# Tuning an antibody against an archaeal helix-turn-helix protein

The target is a helix-turn-helix transcriptional regulator from a Euryarchaeota archaeon, and the binder is an antibody Fv. All structures and binding effects here come from modelling, not from experiments.

Target sequence: MGSTPVEPPVPIVPFKNCPIATSLGVLGRKWSLLIIRDIGWKRADRFNALLRTIPGLTPRMLALRLSELEDADMIHRVETHNSPKLVRWALTKKGEDIMPVLMRLVAFGSRWFPERIFEDERPRTLAEIYPENGGNHPWITGAPD

Starting antibody: VH: EVQLQQSGAELVKPGASVKLSCTASGFTISDKYMHWVKQRPEKGLEWIGRIYAGLGLKKYDPKFQDKATITADTSSNTAYLQLSSLTSEDTAVYYCAGQHELDLAYWGQGTTLTVSS VL: DIQMTQSPASLSASVGETVTITCRASGNIHSELAWYQQKQGKSPQLLVYNADSLEDGVPSRFSGSGSGTQYSLKINSLQPEDFGSYYCQHTFVTPWTFGGGTKLEIK

Co-folded model of the target and the binder:
């Protein structure tokens, strides 16, 4: 493990507002990233499906988070043809850009919390978890590290 | 003791624009949704739209998409409703409402807008 | 968009009677439904949220019920102060549409 701190990068353009703080205004609410995960990763696209995939999430909290994510254009409703209308959600392109961020959280958790995550409690890298040349998957190669 | 204080009654001519205001006390709008609701005489309540003031995120009923513009000024704790190209159909009482969880728990007193030649 | 159909549009009743107002949603709203009371010349006031939870200060003679697409507001033993207009609103997905309203009048 490295003993020399990495020098922080310096942006060549000024920020009017911090992009991390701005992103957390939407994504930093409890359940929001897990809802995005399950829509994009688990293909859970309906209200009751999302309730089943996220332990501890209540119906009112799910409704509130979906409303906020839709307003922020992270998810959108997909039209259905039958009556009564069934509401289904999918990630927008903006929402899909979160999937690489979630992959970095997998990397962080797998390194630093292996006792909680793995039966043998040993830390792992993304390459060890996703060995099929993880460098090719868009979620691993996308969005800046 | 949340209070929403709306601007006073307006009498305007067709074709004009008007901007109504709603100032909150007892809570800070920057982390809240603020809503606008229309009520015409002999008609029910119609949801116009809402704003999440901290990020400026807006949503409108499609019926009002080209009529209404919702804005907020977090420094003055005030939400605004601008209505353009006014016609007699815009004569109504306009309410602002503050959201708590998923409900309109706080209501202003309403602003009467009359559009008349 | 999800539409709310409220009935009846008007209702005449006497003090002491029990009345029921209904709302039907055009799609499942998962109990995200509010009821409002509006007295003449006043702003609407929240009565019931989440279909069946009473807002603080609302008398227990009011009760909400329902799930899925069908919801009701029941007022037991009507009092003089209960006359006015009532509106349902779903709060599941935008637009947060209201029902058409029910005007409750003294018979």
């Amino acid at each position: 493990m490295g003993s020399t701190p990495v020098e922080p990068p310096v942006p060549i353009v000024p920020f009017k507002n911090c992009p991390i703080a701005t992103s957390l205004g939407v994504l930093g609410r409890k359940w929001s990233l897990l809802i995005i995960r399950d829509i994009g990763w688990k293909r859970a696209d309906r209200f009751n499906a999302l309730l089943r995939t996220i332990p501890g999430l209540t119906p009112r909290m799910l409704a509130l988070r979906l409303s906020e994510l839709e307003d922020a254009d992270m998810i959108h409703r997909v039209e259905t043809h039958n009556s009564p209308k069934l509401v289904r959600w999918a990630l927008t392109k903006k929402g899909e850009d979160i999937m690489p961020v979630l992959m970095r959280l997998v990397a962080f958790g797998s390194r630093w919390f292996p006792e909680r995550i793995f039966e043998d409690e040993r830390p792992r890298t993304l390459a060890e978890i996703y060995p099929e040349n993880g460098g090719n998957h868009p979620w691993i190669t996308g969005a800046p590290d | 003791e949340v209070q929403l204080q709306q601007s006073g009654a307006e009498l305007v001519k067709p074709g004009a624009s008007v901007k109504l205001s709603c100032t909150a006390s007892g809570f800070t709008i920057s982390d809240k949704y603020m809503h606008w609701v229309k009520q015409r005489p002999e008609k029910g309540l119609e949801w116009i739209g809402r704003i999440y003031a901290g990020l400026g995120l807006k949503k409108y009923d499609p019926k009002f998409q080209d009529k209404a513009t919702i804005t907020a000024d977090t420094s003055s704790n005030t939400a605004y409703l601008q209505l353009s190209s006014l016609t007699s159909e815009d004569t109504a009482v306009y309410y602002c409402a503050g959201q708590h969880e998923l409900d309109l728990a706080y209501w202003g007193q309403g602003t009467t807008l009359t559009v008349s030649s | 968009d999800i539409q709310m159909t409220q009935s009846p549009a008007s209702l005449s009743a006497s003090v002491g009677e029990t009345v029921t107002i209904t709302c039907r949603a055009s799609g499942n709203i998962h109990s995200e439904l509010a009821w409002y009371q509006q007295k003449q010349g006043k702003s609407p006031q929240l009565l019931v949220y989440n279909a069946d939870s009473l807002e603080d200060g609302v008398p227990s003679r009011f009760s909400g019920s329902g799930s899925g697409t069908q919801y009701s507001l029941k007022i037991n033993s009507l009092q003089p102060e209960d006359f006015g207009s009532y509106y349902c609103q779903h709060t599941f997905v935008t637009p947060w549409t209201f029902g058409g309203g029910t005007k409750l009048e003294i018979k």

The site is mostly helical. One stretch carries R60, A63, L64, S67 and D71, flanked by G25 and the loop residue R29 on one side, and by F47, R77, V87 and W89 on the other.

Antibody residues are prefixed H: for the heavy chain or L: for the light chain, and target residues have no prefix. Numbering is sequential along each chain. Each trial is compared with the current lead, initially the starting antibody.

## Trial 1: H:L57W, H:D103T and L:S53N

The predicted effect of H:L57W, H:D103T and L:S53N is negative, so the starting antibody stays the lead.

In CDR-H2, H:L57 rests against A72, and tryptophan extends that contact to V26 and D71. In CDR-H3, neutral H:T103 gives up the aspartate's salt bridge to R60. Neither residue at L:53 engages the target consistently. The lost charge pair may outweigh the added surface, though the replacements are not tested separately.

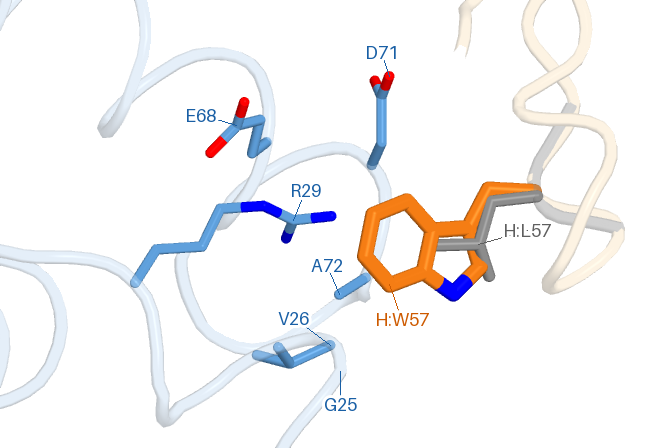
H:L57W near V26, D71 and A72, with the old side chain in gray, the new one in orange and target residues in blue. Dashes in these pictures mark polar contacts in a single prediction; the description keeps to bonds found in a majority of the models.

## Trial 2: H:Y33R

H:Y33R, in CDR-H1, is predicted to be helpful and gives a new lead.

Tyrosine lies against D71 and hydrogen-bonds to it. Arginine makes a salt bridge there instead, and also leans on S67, taking over the hydrogen bond that H:R50 made to it. The likely advantage is a long, positively charged side chain that can serve both the acid and the nearby hydroxyl.

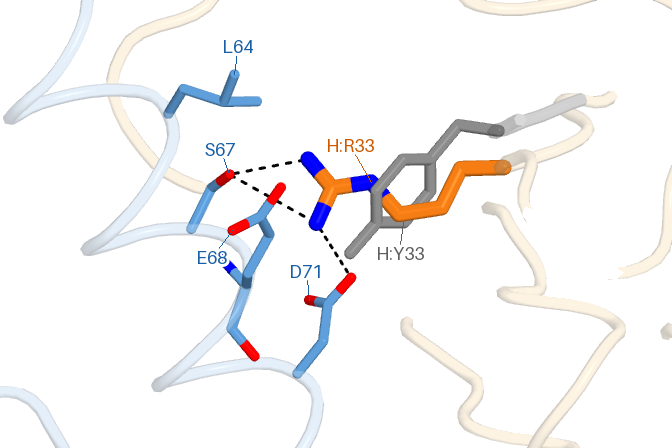
H:Y33R beside S67, E68 and D71.

## Trial 3: H:D31W, H:D103Y and L:E32W

With H:D31W, H:D103Y and L:E32W, the design is far inferior by the score, and the lead is unchanged.

The variant cannot be placed reliably, so its contacts are unknown. In the lead, H:D31 only grazes R29, but H:D103 and L:E32 both form salt bridges with R60. Swapping these acids for large aromatics removes their attraction to R60 and may also crowd it.

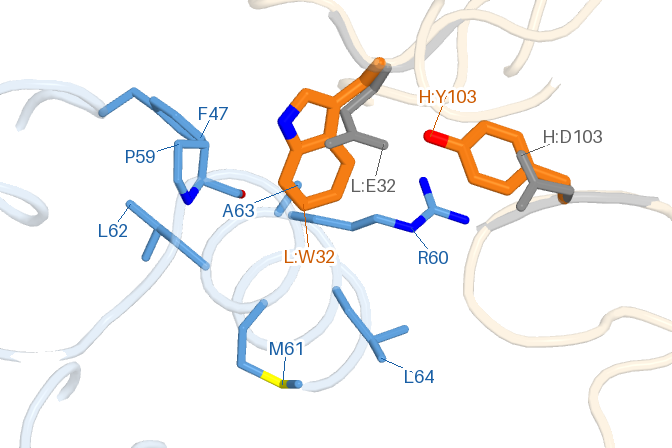
L:E32W and H:D103Y around P59, R60 and A63, with the variant laid onto the earlier design's pose.

## Trial 4: H:H100K, L:H30Y and L:E32L

Together, H:H100K, L:H30Y and L:E32L have a positive predicted effect, and all are carried forward.

In CDR-L1, L:Y30 keeps the histidine's contact with F47. L:L32 loses the glutamate's salt bridge but still sits against R60 and A63. H:K100 brushes R60, whereas the histidine had no lasting contact, and L:Y49 takes over from L:N50 against that arginine.

Evidently R60 can spare this acidic partner. Leucine may suit A63 and the hydrocarbon stem of R60, but the gain belongs to the group.

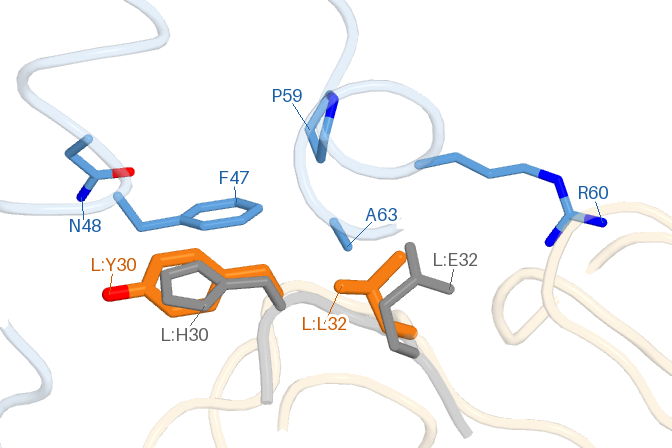
L:E32L and L:H30Y alongside F47, R60 and A63.

## Trial 5: H:R50K, L:Y49Q and L:F92K

H:R50K, L:Y49Q and L:F92K are predicted to be very harmful and are dropped.

H:K50 keeps the salt bridge to D71 and picks up the hydrogen bond to S67, which H:R33 loses. In the framework, L:Q49 hydrogen-bonds to R60 where tyrosine lay against it. In CDR-L3, L:F92 spans F47, V87 and W89, while lysine reaches only F47. Putting a charge in place of a ring on this hydrophobic patch is a plausible cause of the decline.

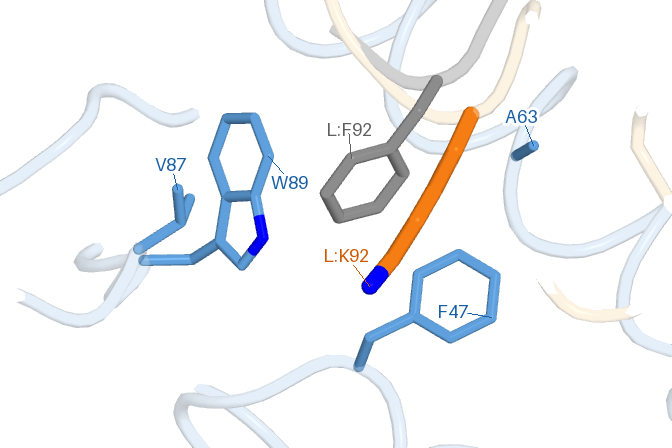
L:F92K facing F47, V87 and W89.

## Trial 6: L:W96Y

The single CDR-L3 replacement L:W96Y is inferior by the score, leaving the current lead in place.

Tryptophan has no persistent target contact, and tyrosine only skims S67. H:R33 shifts its packing from S67 to E68. These small differences do not clearly explain the result.

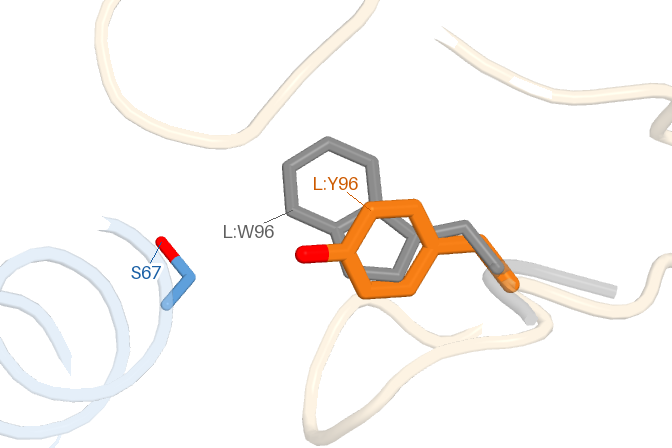
L:W96Y near S67.

## Trial 7: H:Y52E, H:K100D and L:Y30W

H:Y52E, H:K100D and L:Y30W are predicted to be harmless but bring no real gain, so they are not kept.

H:E52 forms a salt bridge with R29, which tyrosine only grazes in the current lead. L:W30 covers N48 as well as F47, and H:100 stays at the fringe of R60 despite its reversed charge. Extra contacts need not improve a design: these may add little, or gains and losses may cancel.

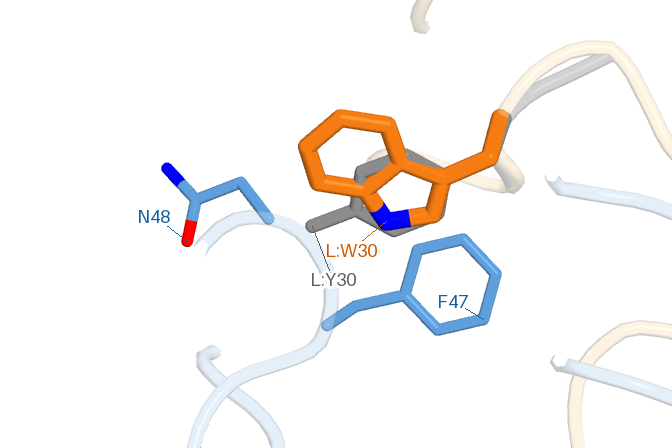
L:Y30W next to F47 and N48.

## Trial 8: H:R33N, H:K59R and L:L32Y

The predicted effect of H:R33N, H:K59R and L:L32Y is strongly negative, and the lead stands.

No dependable binding arrangement emerges. Asparagine lacks the charge and reach that H:R33 brings to D71 and S67, while H:K59R keeps a positive charge where lysine touched D71. L:L32Y puts a ring where leucine met R60 and A63. Trial 3 also had an aromatic there and no reliable placement, which hints at limited room without proving it.

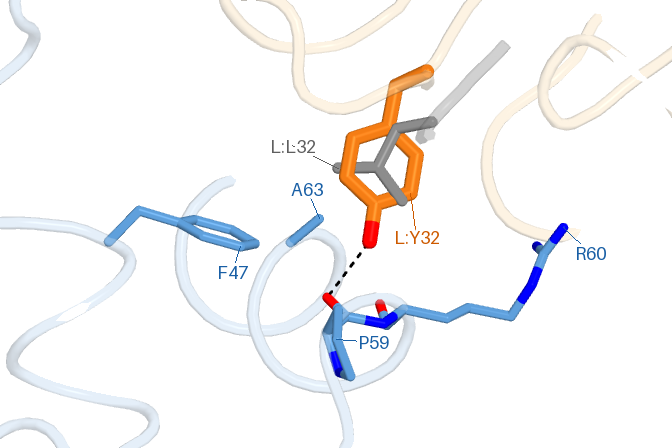
L:L32Y with F47, P59, R60 and A63.

## Trial 9: H:Y52I, H:E101A and L:F92L

Combining H:Y52I, H:E101A and L:F92L gives a design that is far inferior by the score and is set aside.

H:I52 touches D71, where tyrosine lay loosely near G25 and R29. H:A101 loses the glutamate's salt bridge to R60, and H:R33 leaves S67. L:L92, like the earlier lysine, holds F47 but misses V87 and W89. Hydrophobicity alone thus seems insufficient to span the patch, although the lost salt bridge could also explain the drop.

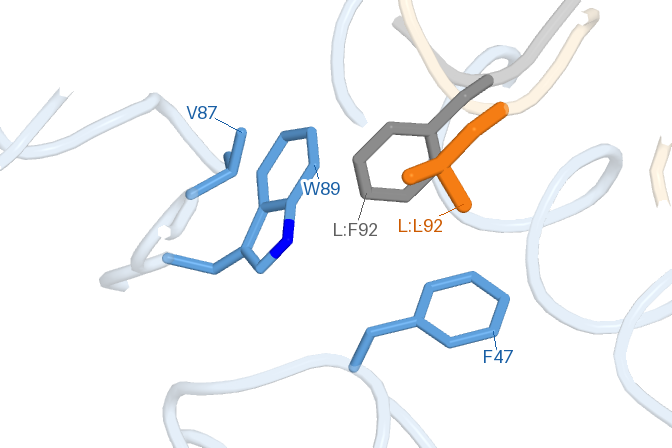
L:F92L opposite F47, V87 and W89.

## Trial 10: H:L57P

The predicted effect of H:L57P is about neutral, and the lead keeps its leucine.

Proline contacts D71 in place of A72, and its neighbours adjust. H:L55 moves from G25 to A72, H:K59 forms a salt bridge with E70, and H:R33 lets go of S67. This edge of the interface appears adaptable. The same shifts accompanied trials 5 and 9, so they probably do not account for those large declines.

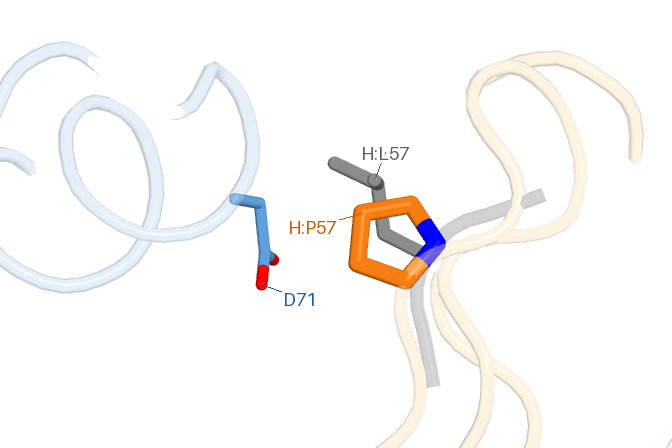
H:L57P beside D71, with the old binder laid onto the new pose.

## Trial 11: H:R33K, H:L55M and H:D103E

The conservative replacements H:R33K, H:L55M and H:D103E are predicted to be harmful, and none is retained.

H:K33 preserves the salt bridge to D71 but not the contacts with S67. H:M55 hovers near T22, G25 and V26, where leucine sat against G25. H:E103 still pairs with R60, yet H:L102 loses A63 and L:Y49 loses R60. With every charge preserved, side-chain length and shape are the likely issue.

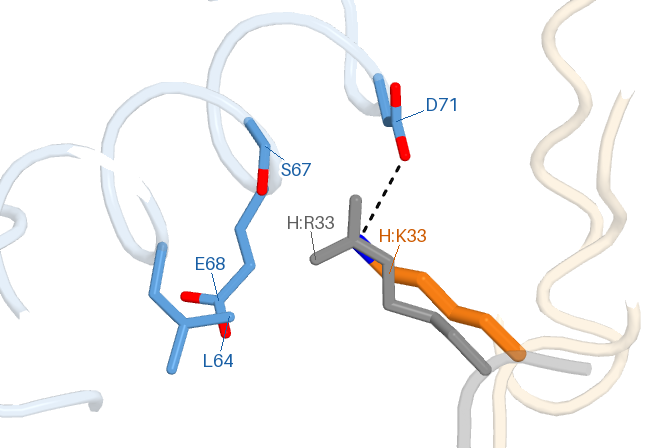
H:R33K near S67, E68 and D71.

## Trial 12: H:L55Y, H:D103Y and L:Y49T

A variant carrying H:L55Y, H:D103Y and L:Y49T is inferior by the score, so the lead holds.

H:Y55 spreads beyond G25 to T22 and V26 and hydrogen-bonds to the T22 backbone. However, H:Y103 and L:T49 both lose touch with R60, and H:R33 moves from S67 to E68. As in trial 1, more surface in CDR-H2 apparently fails to offset a weaker hold on R60.

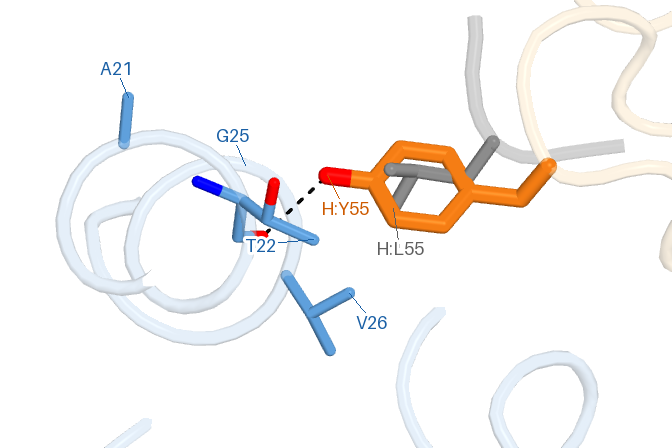
H:L55Y beside T22, G25 and V26.

## Trial 13: H:I29V, H:Q99E and L:W96Y

H:I29V, H:Q99E and L:W96Y have a positive predicted effect, and this variant becomes the current lead.

Direct contacts change little. H:29 stays clear of the target, H:99 still only brushes L64, and L:Y96 again skims S67. Nearby, however, H:K100 and H:E101 gain backbone hydrogen bonds to R60, H:E101 settles against L64, and H:L102 leaves R60.

The benefit may come from a reseated CDR-H3. Since L:W96Y was unfavorable alone, one or both heavy-chain replacements probably either outweigh it or change its effect.

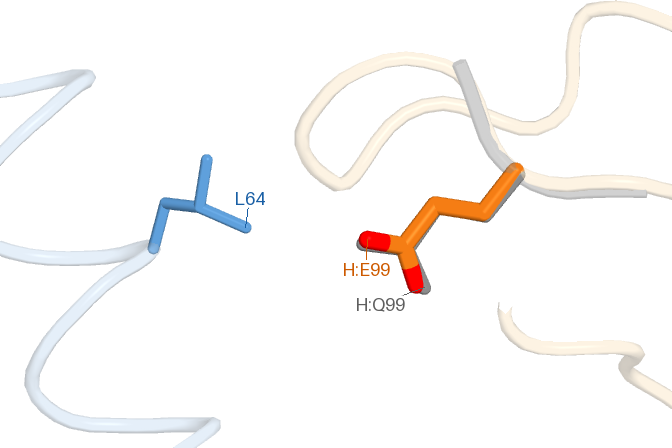
H:Q99E next to L64.

## Trial 14: H:R33Y, H:Y52F and L:Y30F

H:R33Y, H:Y52F and L:Y30F are predicted to be harmful and are not adopted.

H:Y33 trades the D71 salt bridge for a hydrogen bond and cedes S67 to H:R50, reversing the changes of trial 2. H:F52 touches R29 but lacks the hydroxyl that bonds to it in the current lead. L:F30 covers F47 and N48 just as tyrosine does. H:E101 also loses L64 and its backbone bond to R60. The result fits a preference for arginine at H:33, though the other replacements may contribute.

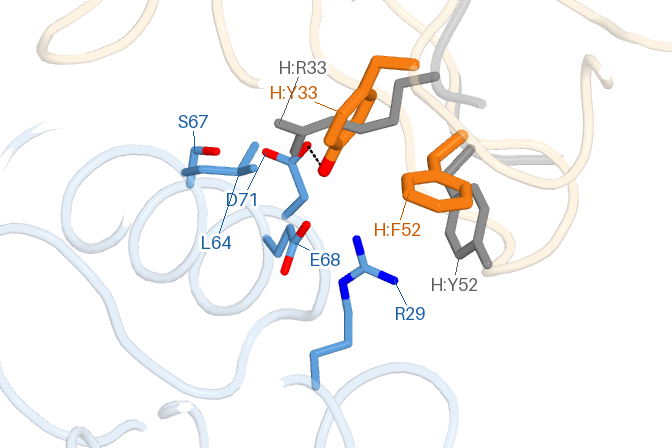
H:R33Y and H:Y52F near R29, S67 and D71.

## What this target wants

The best design comes from trial 13 and is far superior to the start by the score, with a confidently predicted interface. It carries H:I29V, H:Y33R, H:Q99E, H:H100K, L:H30Y, L:E32L and L:W96Y.

Final antibody: VH: EVQLQQSGAELVKPGASVKLSCTASGFTVSDKRMHWVKQRPEKGLEWIGRIYAGLGLKKYDPKFQDKATITADTSSNTAYLQLSSLTSEDTAVYYCAGEKELDLAYWGQGTTLTVSS VL: DIQMTQSPASLSASVGETVTITCRASGNIYSLLAWYQQKQGKSPQLLVYNADSLEDGVPSRFSGSGSGTQYSLKINSLQPEDFGSYYCQHTFVTPYTFGGGTKLEIK

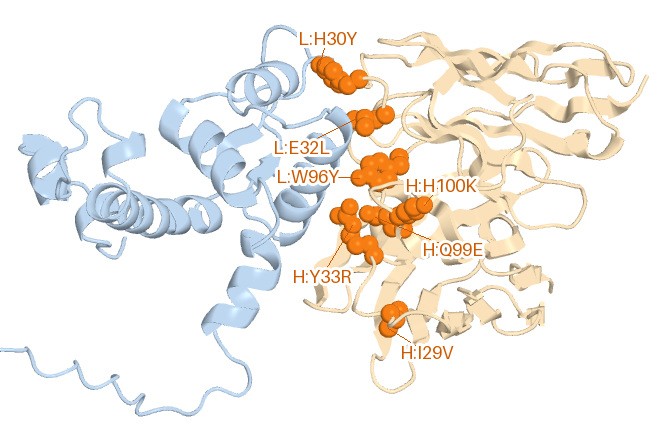
The whole final complex, with the target in pale blue, the binder in pale orange and side chains that differ from the start as orange spheres.

The predictions favor positive charge facing D71, supplied by H:R33 and H:R50. Arginine at H:33, which also reaches S67, is the only gain isolated in a single replacement. Around R60 they favor the acids H:E101 and H:D103, with L:Y49 alongside and the modestly sized L:L32 bridging to A63.

The patch of F47, V87 and W89 appears to want the ring of L:F92, with another aromatic at L:30. H:L102 against A63 and L64, and L:T94 hydrogen-bonded to R77, complete the modelled interface but were never varied. H:52 and H:57 seem more tolerant.

On evidence mostly from grouped replacements, the predictions argue against bulky aromatics at L:32, removing the CDR-H3 acids that pair with R60, and giving up the ring at L:92. Extra contacts at the CDR-H2 edge are not expected to make up for those losses.